# Sixteen mutants of a nanobody against a bacterial PpiC domain

The target is a PpiC domain-containing protein from a Verrucomicrobiota bacterium.

Target sequence: MRQINAKRFITISPHMVEEYYQNHVRDFLQPDRVKLRMIYLAPESSPDVEATAKEVLSQVESGSDFSQLARKYSDYNRAGGGLFQDNNGWVERDGLKSELAEAAFQLRPGQASGIISLSTAQGAKAFYILQVEEVKKATVTPLSSIRDAIESTLVAAESEKVQKEWIDRLKRDAYIEKFL

Starting nanobody, numbered sequentially along the chain: QVQLVESGGGSVQAGGSLRLSCAASGNTSGIFATGWFRQAPGKEREGVAALDWFDRDTYYADSVKGRFTVSLDNAKNTVYLQMNSLKPEDTALYYCAADSRFLDDGYLDLERYDYWGQGTQVTVSA

Backbone model:
Amino acid sequence: MRQINAKRFITISPHMVEEYYQNHVRDFLQPDRVKLRMIYLAPESSPDVEATAKEVLSQVESGSDFSQLARKYSDYNRAGGGLFQDNNGWVERDGLKSELAEAAFQLRPGQASGIISLSTAQGAKAFYILQVEEVKKATVTPLSSIRDAIESTLVAAESEKVQKEWIDRLKRDAYIEKFL
Amino acid sequence: QVQLVESGGGSVQAGGSLRLSCAASGNTSGIFATGWFRQAPGKEREGVAALDWFDRDTYYADSVKGRFTVSLDNAKNTVYLQMNSLKPEDTALYYCAADSRFLDDGYLDLERYDYWGQGTQVTVSA
């Protein structure tokens, strides 16, 4: 009964927020990520797909715009200039095939890879050329940017606990009246 | 942002055939693999067949090998599951799923897939 308005008395201290952050630091880890464009050349993309891949790489190395080359040659996201996925091109290492991840995560911003050849189950070869536009190193989201979110989480958790305790008291009171 | 719509389910006698379709819309450039899964009453959802959109490799559960074929129509962003020689134990709710991660394996694993359709019922009578 005296706990009905517990929300008005829930005080989340700076120490509680800091303790939550330290105990859940893994939840705030942002992994290494790259902003990626990909030119993909399927085995049937041209009569000599390897020669096509070499021609594309030559133009990349000569300073041609990678997104325009993707629009001309790529079998992947041609209209989007080869931009990888939906997340504005951002991808983690574990979102890529091993060989592509290895190449992508050693590139500097603006750098393109060489030609990466991968075989199909039938033994045909497909070719990939990657470009990294930006790199984000692994980091932990700073407490200062998420303090309010953590505080809200802690308020919600305490409010739920108080509400459950109040409901449990009501159930005990109803049981007693039933036997009277 | 990928939407998947299954169609082609229905009832058929044992030995019959059905073809399921999984039409993808939205940002389909983010699709790297499509898998077919099924769930029979009282059982867990299981991988049935899958296709990699790039190398066109196909993967099958042992229980369906030689009877089921998965294929892709790239122009329509649609994956098909041709189911032949159907058995009563193939009765299930069939789901298609799409993976937004460009991975090497795990094609029949539920946790690989990010987008799911609503499912289409397949019923095989004895």

Every structure and every verdict on binding below is computed from a modelled interface; nothing here has been measured.

## 1. F to L at position 102

F102 sits in CDR3, the nanobody's third binding loop. Its aromatic ring lies against the target's M38, F84, L96, K97, L100 and Y128, while its backbone hydrogen-bonds with the backbone of G95 and K97. The swap to L keeps a greasy side chain but removes the ring.

Predicted binding is far weaker, and the working design stays as it was. The model no longer finds a convincing placement for the mutant, so there are no new contacts to read. A likely reason is that leucine cannot cover this broad, mostly greasy patch as the flat ring does.

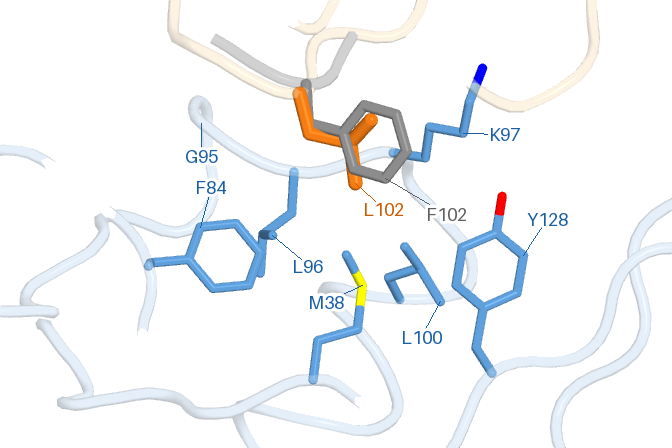
F102L in close-up, with the old side chain in gray, the new one in orange and target residues including M38, F84, L100 and Y128 in blue. Dashes in these pictures mark polar contacts in a single prediction; some don't hold up in repeat predictions, and the text doesn't count them.

## 2. S to E at position 100

S100, also in CDR3, uses its backbone to hydrogen-bond with the target's Q85, close to the acidic D86. The swap to E brings in a longer side chain with a negative charge.

This mutant is predicted to bind more weakly than the working design, which is kept. E100 now sits near D86, and the two negative charges probably repel each other. The binder's Y107 gains a hydrogen bond to K97, but F102 loses its contacts with M38 and F84, and D55 loses its contact with T120.

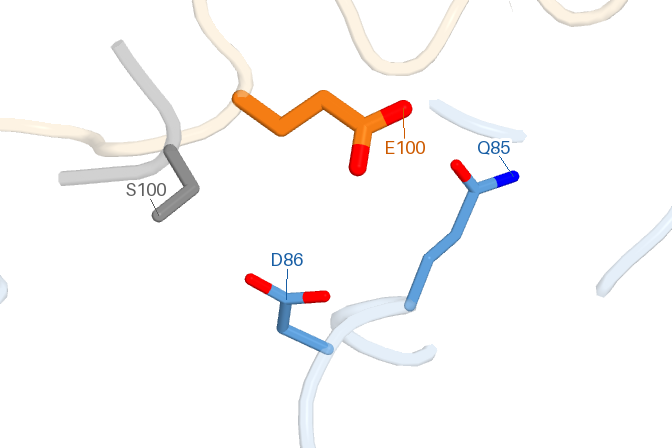
S100E in close-up, with the target's Q85 and D86.

## 3. Y to Q at position 107

Y107 lies toward the end of CDR3 and makes only slight contact with the target's K97. The swap to Q trades a large aromatic side chain for a smaller polar one.

The model expects far weaker binding, so Y107 remains. No reliable pose emerges for the mutant. The little that Y107 touches on the target does not explain so large a drop; the ring may matter more to the shape of the binder's own loop, but the contacts cannot show that.

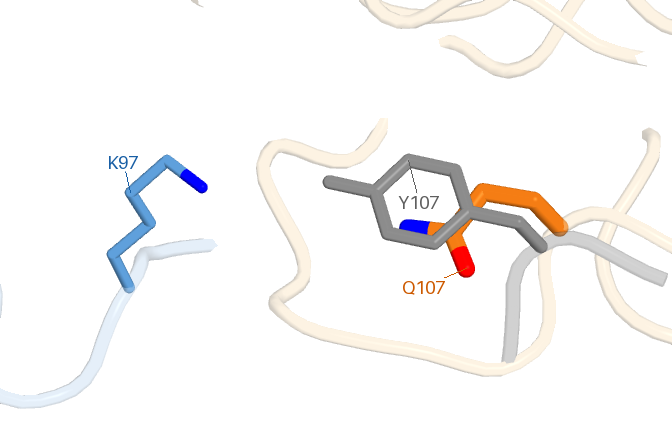
Y107Q in close-up, with the target's K97.

## 4. S to I at position 100

Position 100 comes up again, with S100 still hydrogen-bonding to Q85 through its backbone. This time the swap is to I, which is bulky and greasy and carries no charge.

Far weaker binding is predicted, and S100 stays. The model cannot place this mutant with confidence. Isoleucine has no charge to clash with D86, so repulsion is not the explanation here; more likely, a bulky, water-avoiding side chain is poorly suited to a spot beside a charged residue.

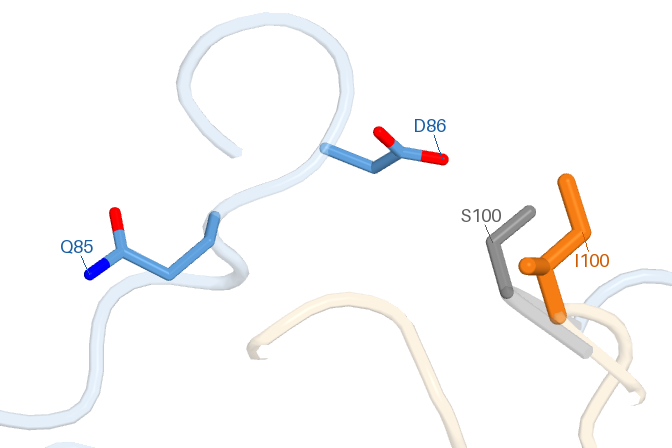
S100I in close-up, with the target's Q85 and D86.

## 5. F to L at position 54

F54 is in CDR2, the second binding loop. Its ring rests on the target's M38, Y40, Y76 and Y128, and its backbone hydrogen-bonds to Y40. The swap to L gives a smaller side chain that is still greasy.

Predicted binding becomes far stronger, so L54 is carried forward. Surprisingly, the listed contacts shrink: L54 touches only Y40 and Y76, and the salt bridge between the binder's D52 and K97 disappears. The contacts therefore don't account for the gain. Leucine may simply fit this spot with less crowding than the larger ring.

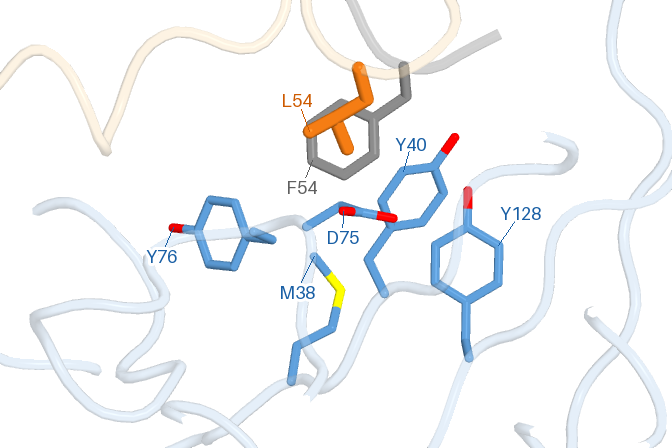
F54L in close-up, with the target's M38, Y40, D75, Y76 and Y128.

## 6. S to G at position 29

S29 belongs to CDR1, the first binding loop. Its backbone hydrogen-bonds to the target's Y76, and the residue also rests against N77. The swap to G removes the side chain altogether.

The mutant is predicted to bind more strongly, and G29 joins L54 in the working design. The backbone at position 29 now hydrogen-bonds to Q85 instead. Elsewhere, the binder's L103 picks up a contact with L96, while D55 loses its contact with T120. Glycine's small size and flexibility may let the loop settle into this new arrangement.

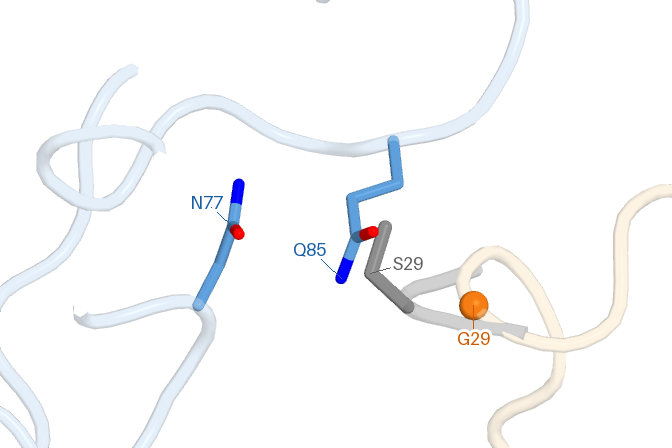
S29G in close-up, with the target's N77 and Q85.

## 7. L to D at position 54

L54, now part of the working design, rests on the target's Y40 and Y76. The swap to D replaces a greasy side chain with a shorter, negatively charged one.

For this mutant, predicted binding is far weaker, and L54 stays. The model gives no dependable pose. The probable cause is that a charged group is costly to bury against the two tyrosines' rings, where leucine is at ease.

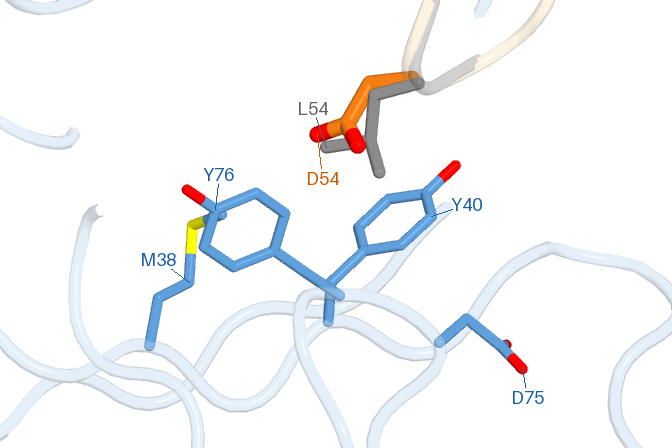
L54D laid onto the earlier design's pose, with the target's M38, Y40, D75 and Y76.

## 8. L to Q at position 103

L103 is in CDR3, next to F102. Its side chain nestles against the target's G95 and L96, and its backbone hydrogen-bonds to K97. The swap to Q keeps a similar length but makes the end of the side chain polar.

The working design keeps L103, because the mutant's predicted binding is far weaker. Once more, the model does not commit to a pose. Glutamine's polar end probably pays a price for leaving water without the greasy contact that leucine offers L96.

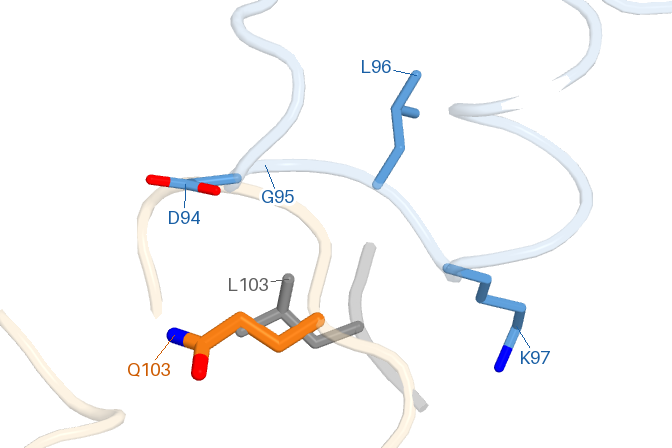
L103Q laid onto the earlier design's pose, with the target's D94, G95, L96 and K97.

## 9. D to R at position 57

D57, in CDR2, touches the target's T120 and A121, and its side chain hydrogen-bonds to the backbone of A121. The swap to R turns a short negative side chain into a long positive one.

Weaker binding is predicted, so D57 is retained. R57 still touches A121 but loses both the hydrogen bond and the contact with T120. In CDR3, D104 also gives up its hydrogen bonds to S98. The longer, oppositely charged arginine probably cannot replace aspartate's compact hydrogen bond.

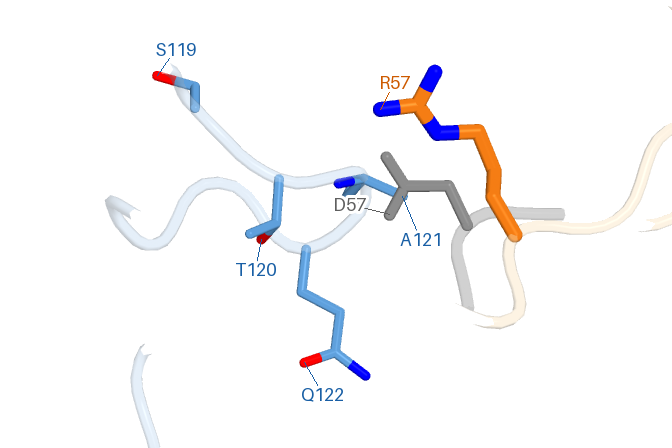
D57R in close-up, with the target's S119, T120, A121 and Q122.

## 10. G to N at position 30

G30, in CDR1, only grazes the target's Q85. The swap to N adds a polar side chain able to form hydrogen bonds.

Despite that potential, predicted binding is far weaker, and G30 stays. N30 does make new contacts: it touches Q85 and D86 and hydrogen-bonds to the backbone of D86. But its neighbors N27 and G29 both lose their hydrogen bonds to Q85, and S100 loses its contact with D86. The added side chain probably pushes the tight loop out of an arrangement that served better as a whole.

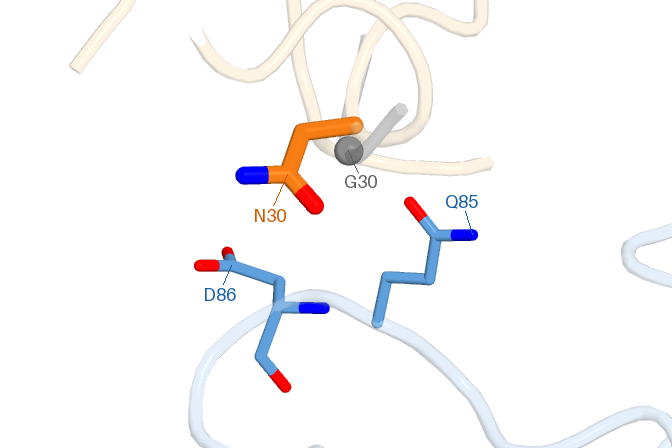
G30N in close-up, with the target's Q85 and D86.

## 11. L to V at position 54

At position 54, L54 still rests on the target's Y40 and Y76. The swap to V keeps the greasy character but shortens the side chain.

The mutant is predicted to bind more weakly, and L54 remains. V54 reaches Y40 but no longer Y76, and the backbone hydrogen bond from G29 to Q85 is lost as well. Valine is probably a little too short to span both tyrosines.

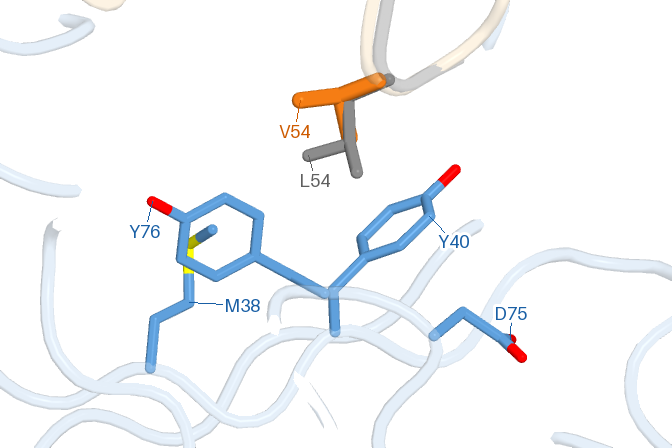
L54V in close-up, with the target's M38, Y40, D75 and Y76.

## 12. L to S at position 103

L103 keeps its place against the target's G95 and L96, with its backbone hydrogen-bonded to K97. The swap to S leaves a small polar side chain.

Predicted binding is weaker, and the working design is unchanged. S103 only skims D94, G95, L96 and K97, and the backbone hydrogen bond to K97 is gone. The binder's S100 gains a hydrogen bond to D86, while F102 loses its contact with F84. Serine is probably too small and too polar to replace leucine's greasy contact.

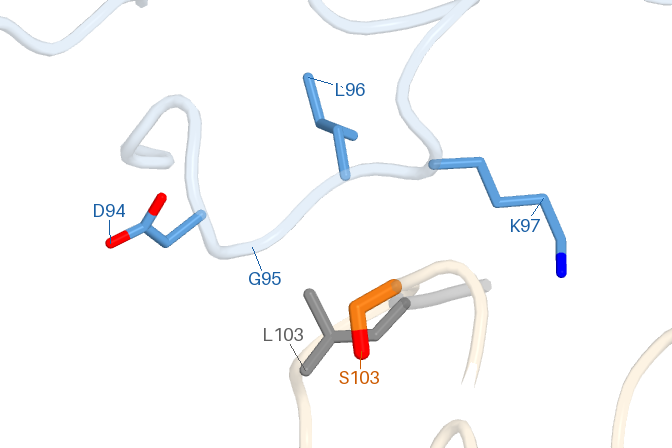
L103S in close-up, with the target's D94, G95, L96 and K97.

## 13. F to Y at position 32

F32, in CDR1, sets its ring against two aromatic residues of the target, Y76 and F84. The swap to Y keeps the ring and adds only a hydroxyl group.

Small as the change is, the predicted loss of binding is large, and F32 stays. The model offers no trustworthy pose. The extra hydroxyl may be hard to accommodate in a greasy, closely packed spot.

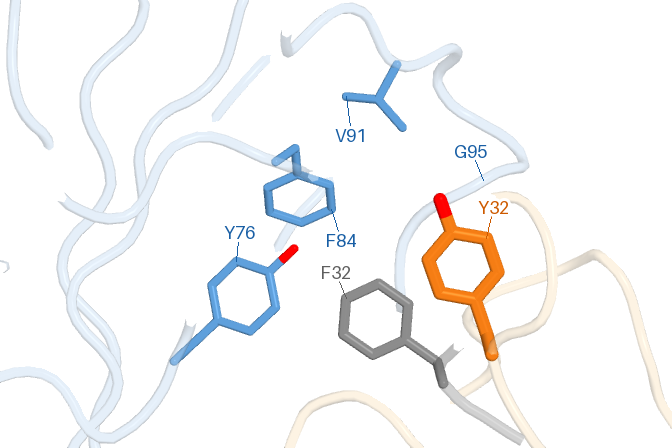
F32Y in close-up, with the target's Y76, F84, V91 and G95.

## 14. N to R at position 27

N27 opens the CDR1 contact, its side chain hydrogen-bonding to the backbone of the target's Q85. The swap to R brings a long, positive side chain close to the negative D86, a pairing that looks attractive on paper.

The prediction is weaker binding, so N27 is kept. R27 forms no lasting contact with the target, and the charge pairing does not appear. S100 gains a hydrogen bond to D86, but that does not make up the difference. Losing asparagine's hydrogen bond is the likeliest cause.

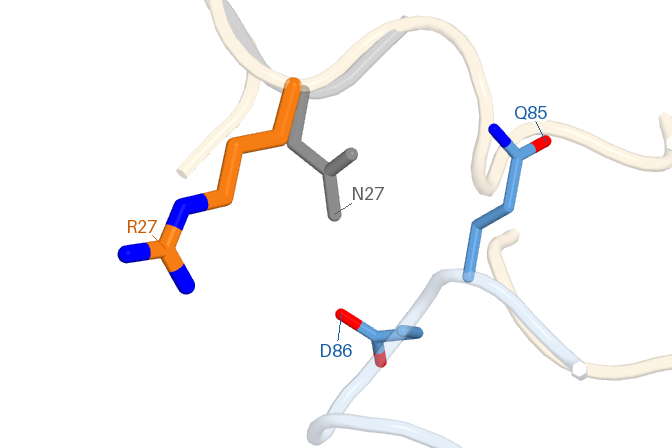
N27R in close-up, with the target's Q85 and D86.

## 15. G to D at position 29

G29, carried forward earlier, hydrogen-bonds to the target's Q85 through its backbone. The swap to D puts a charged side chain where there was none.

Far weaker binding is predicted, and G29 holds its place. D29 rests against Q85, but the backbone hydrogen bond is lost; S100 gains one to D86. The new side chain probably gets in the way of the close backbone approach that glycine allows.

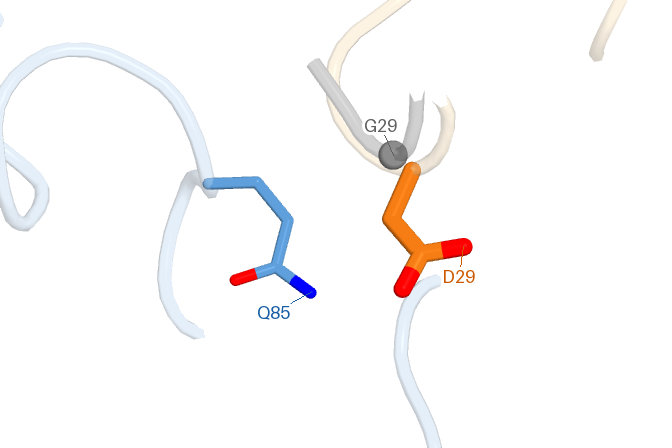
G29D in close-up, with the target's Q85.

## 16. D to T at position 55

D55, in CDR2, lightly brushes the target's Y40 and T120. The swap to T removes a negative charge and leaves a small side chain with both a hydroxyl and a methyl group.

Predicted binding is stronger, and T55 enters the working design. The new residue brushes Y40 and Y128 just as lightly, and F102 loses its contact with F84. Nothing in these contacts explains the gain, though shedding a charge that had no partner on the target may help.

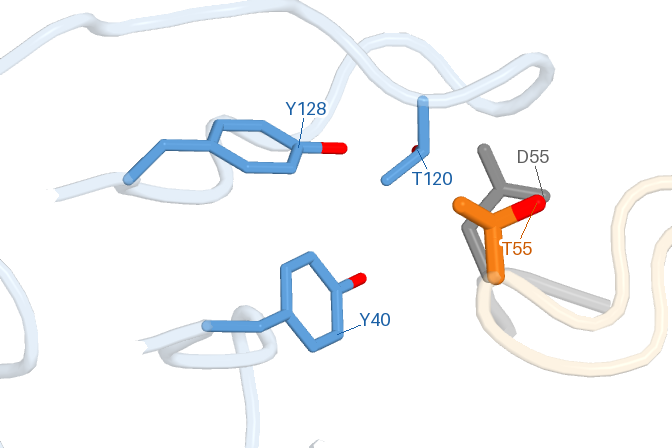
D55T in close-up, with the target's Y40, T120 and Y128.

## The final design

The best design overall carries three swaps, S29G, F54L and D55T, and its predicted binding is far stronger than the starting nanobody's.

Final nanobody sequence: QVQLVESGGGSVQAGGSLRLSCAASGNTGGIFATGWFRQAPGKEREGVAALDWLTRDTYYADSVKGRFTVSLDNAKNTVYLQMNSLKPEDTALYYCAADSRFLDDGYLDLERYDYWGQGTQVTVSA

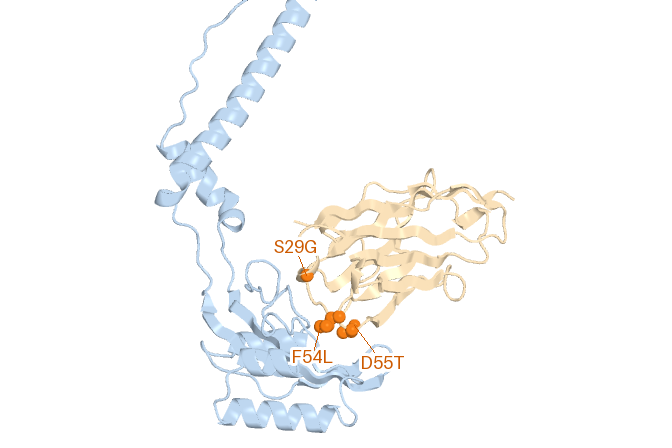
The whole final complex, with the target in pale blue, the binder in pale orange and the side chains that differ from the start as orange spheres.

## What this target wants from a binder

The predictions favor a greasy core edged with precise polar contacts. In CDR3, position 102 favors phenylalanine over leucine, against M38, L100 and Y128. Position 103 favors leucine beside G95 and L96; both polar replacements are predicted to be weaker. In CDR1, position 32 favors a plain phenylalanine ring against Y76 and F84, without even a hydroxyl.

Position 54 calls for a greasy side chain of middling size against Y40 and Y76: leucine is predicted to beat phenylalanine, valine and, by a wide margin, aspartate.

Around Q85 and D86, small residues do best. Glycine is favored at 29 and 30, and serine at 100, where both a negative charge and greasy bulk are predicted to hurt. Asparagine at 27 and aspartate at 57 seem to earn their places through side-chain hydrogen bonds to the target's backbone, which arginine does not replace at either position.

Two preferences remain unexplained by contacts: threonine over aspartate at 55, and tyrosine over glutamine at 107. The general caution is to avoid burying charge or polarity in the greasy core, and to avoid adding bulk to the tight loops near Q85 and D86, even when a new side chain promises extra contacts.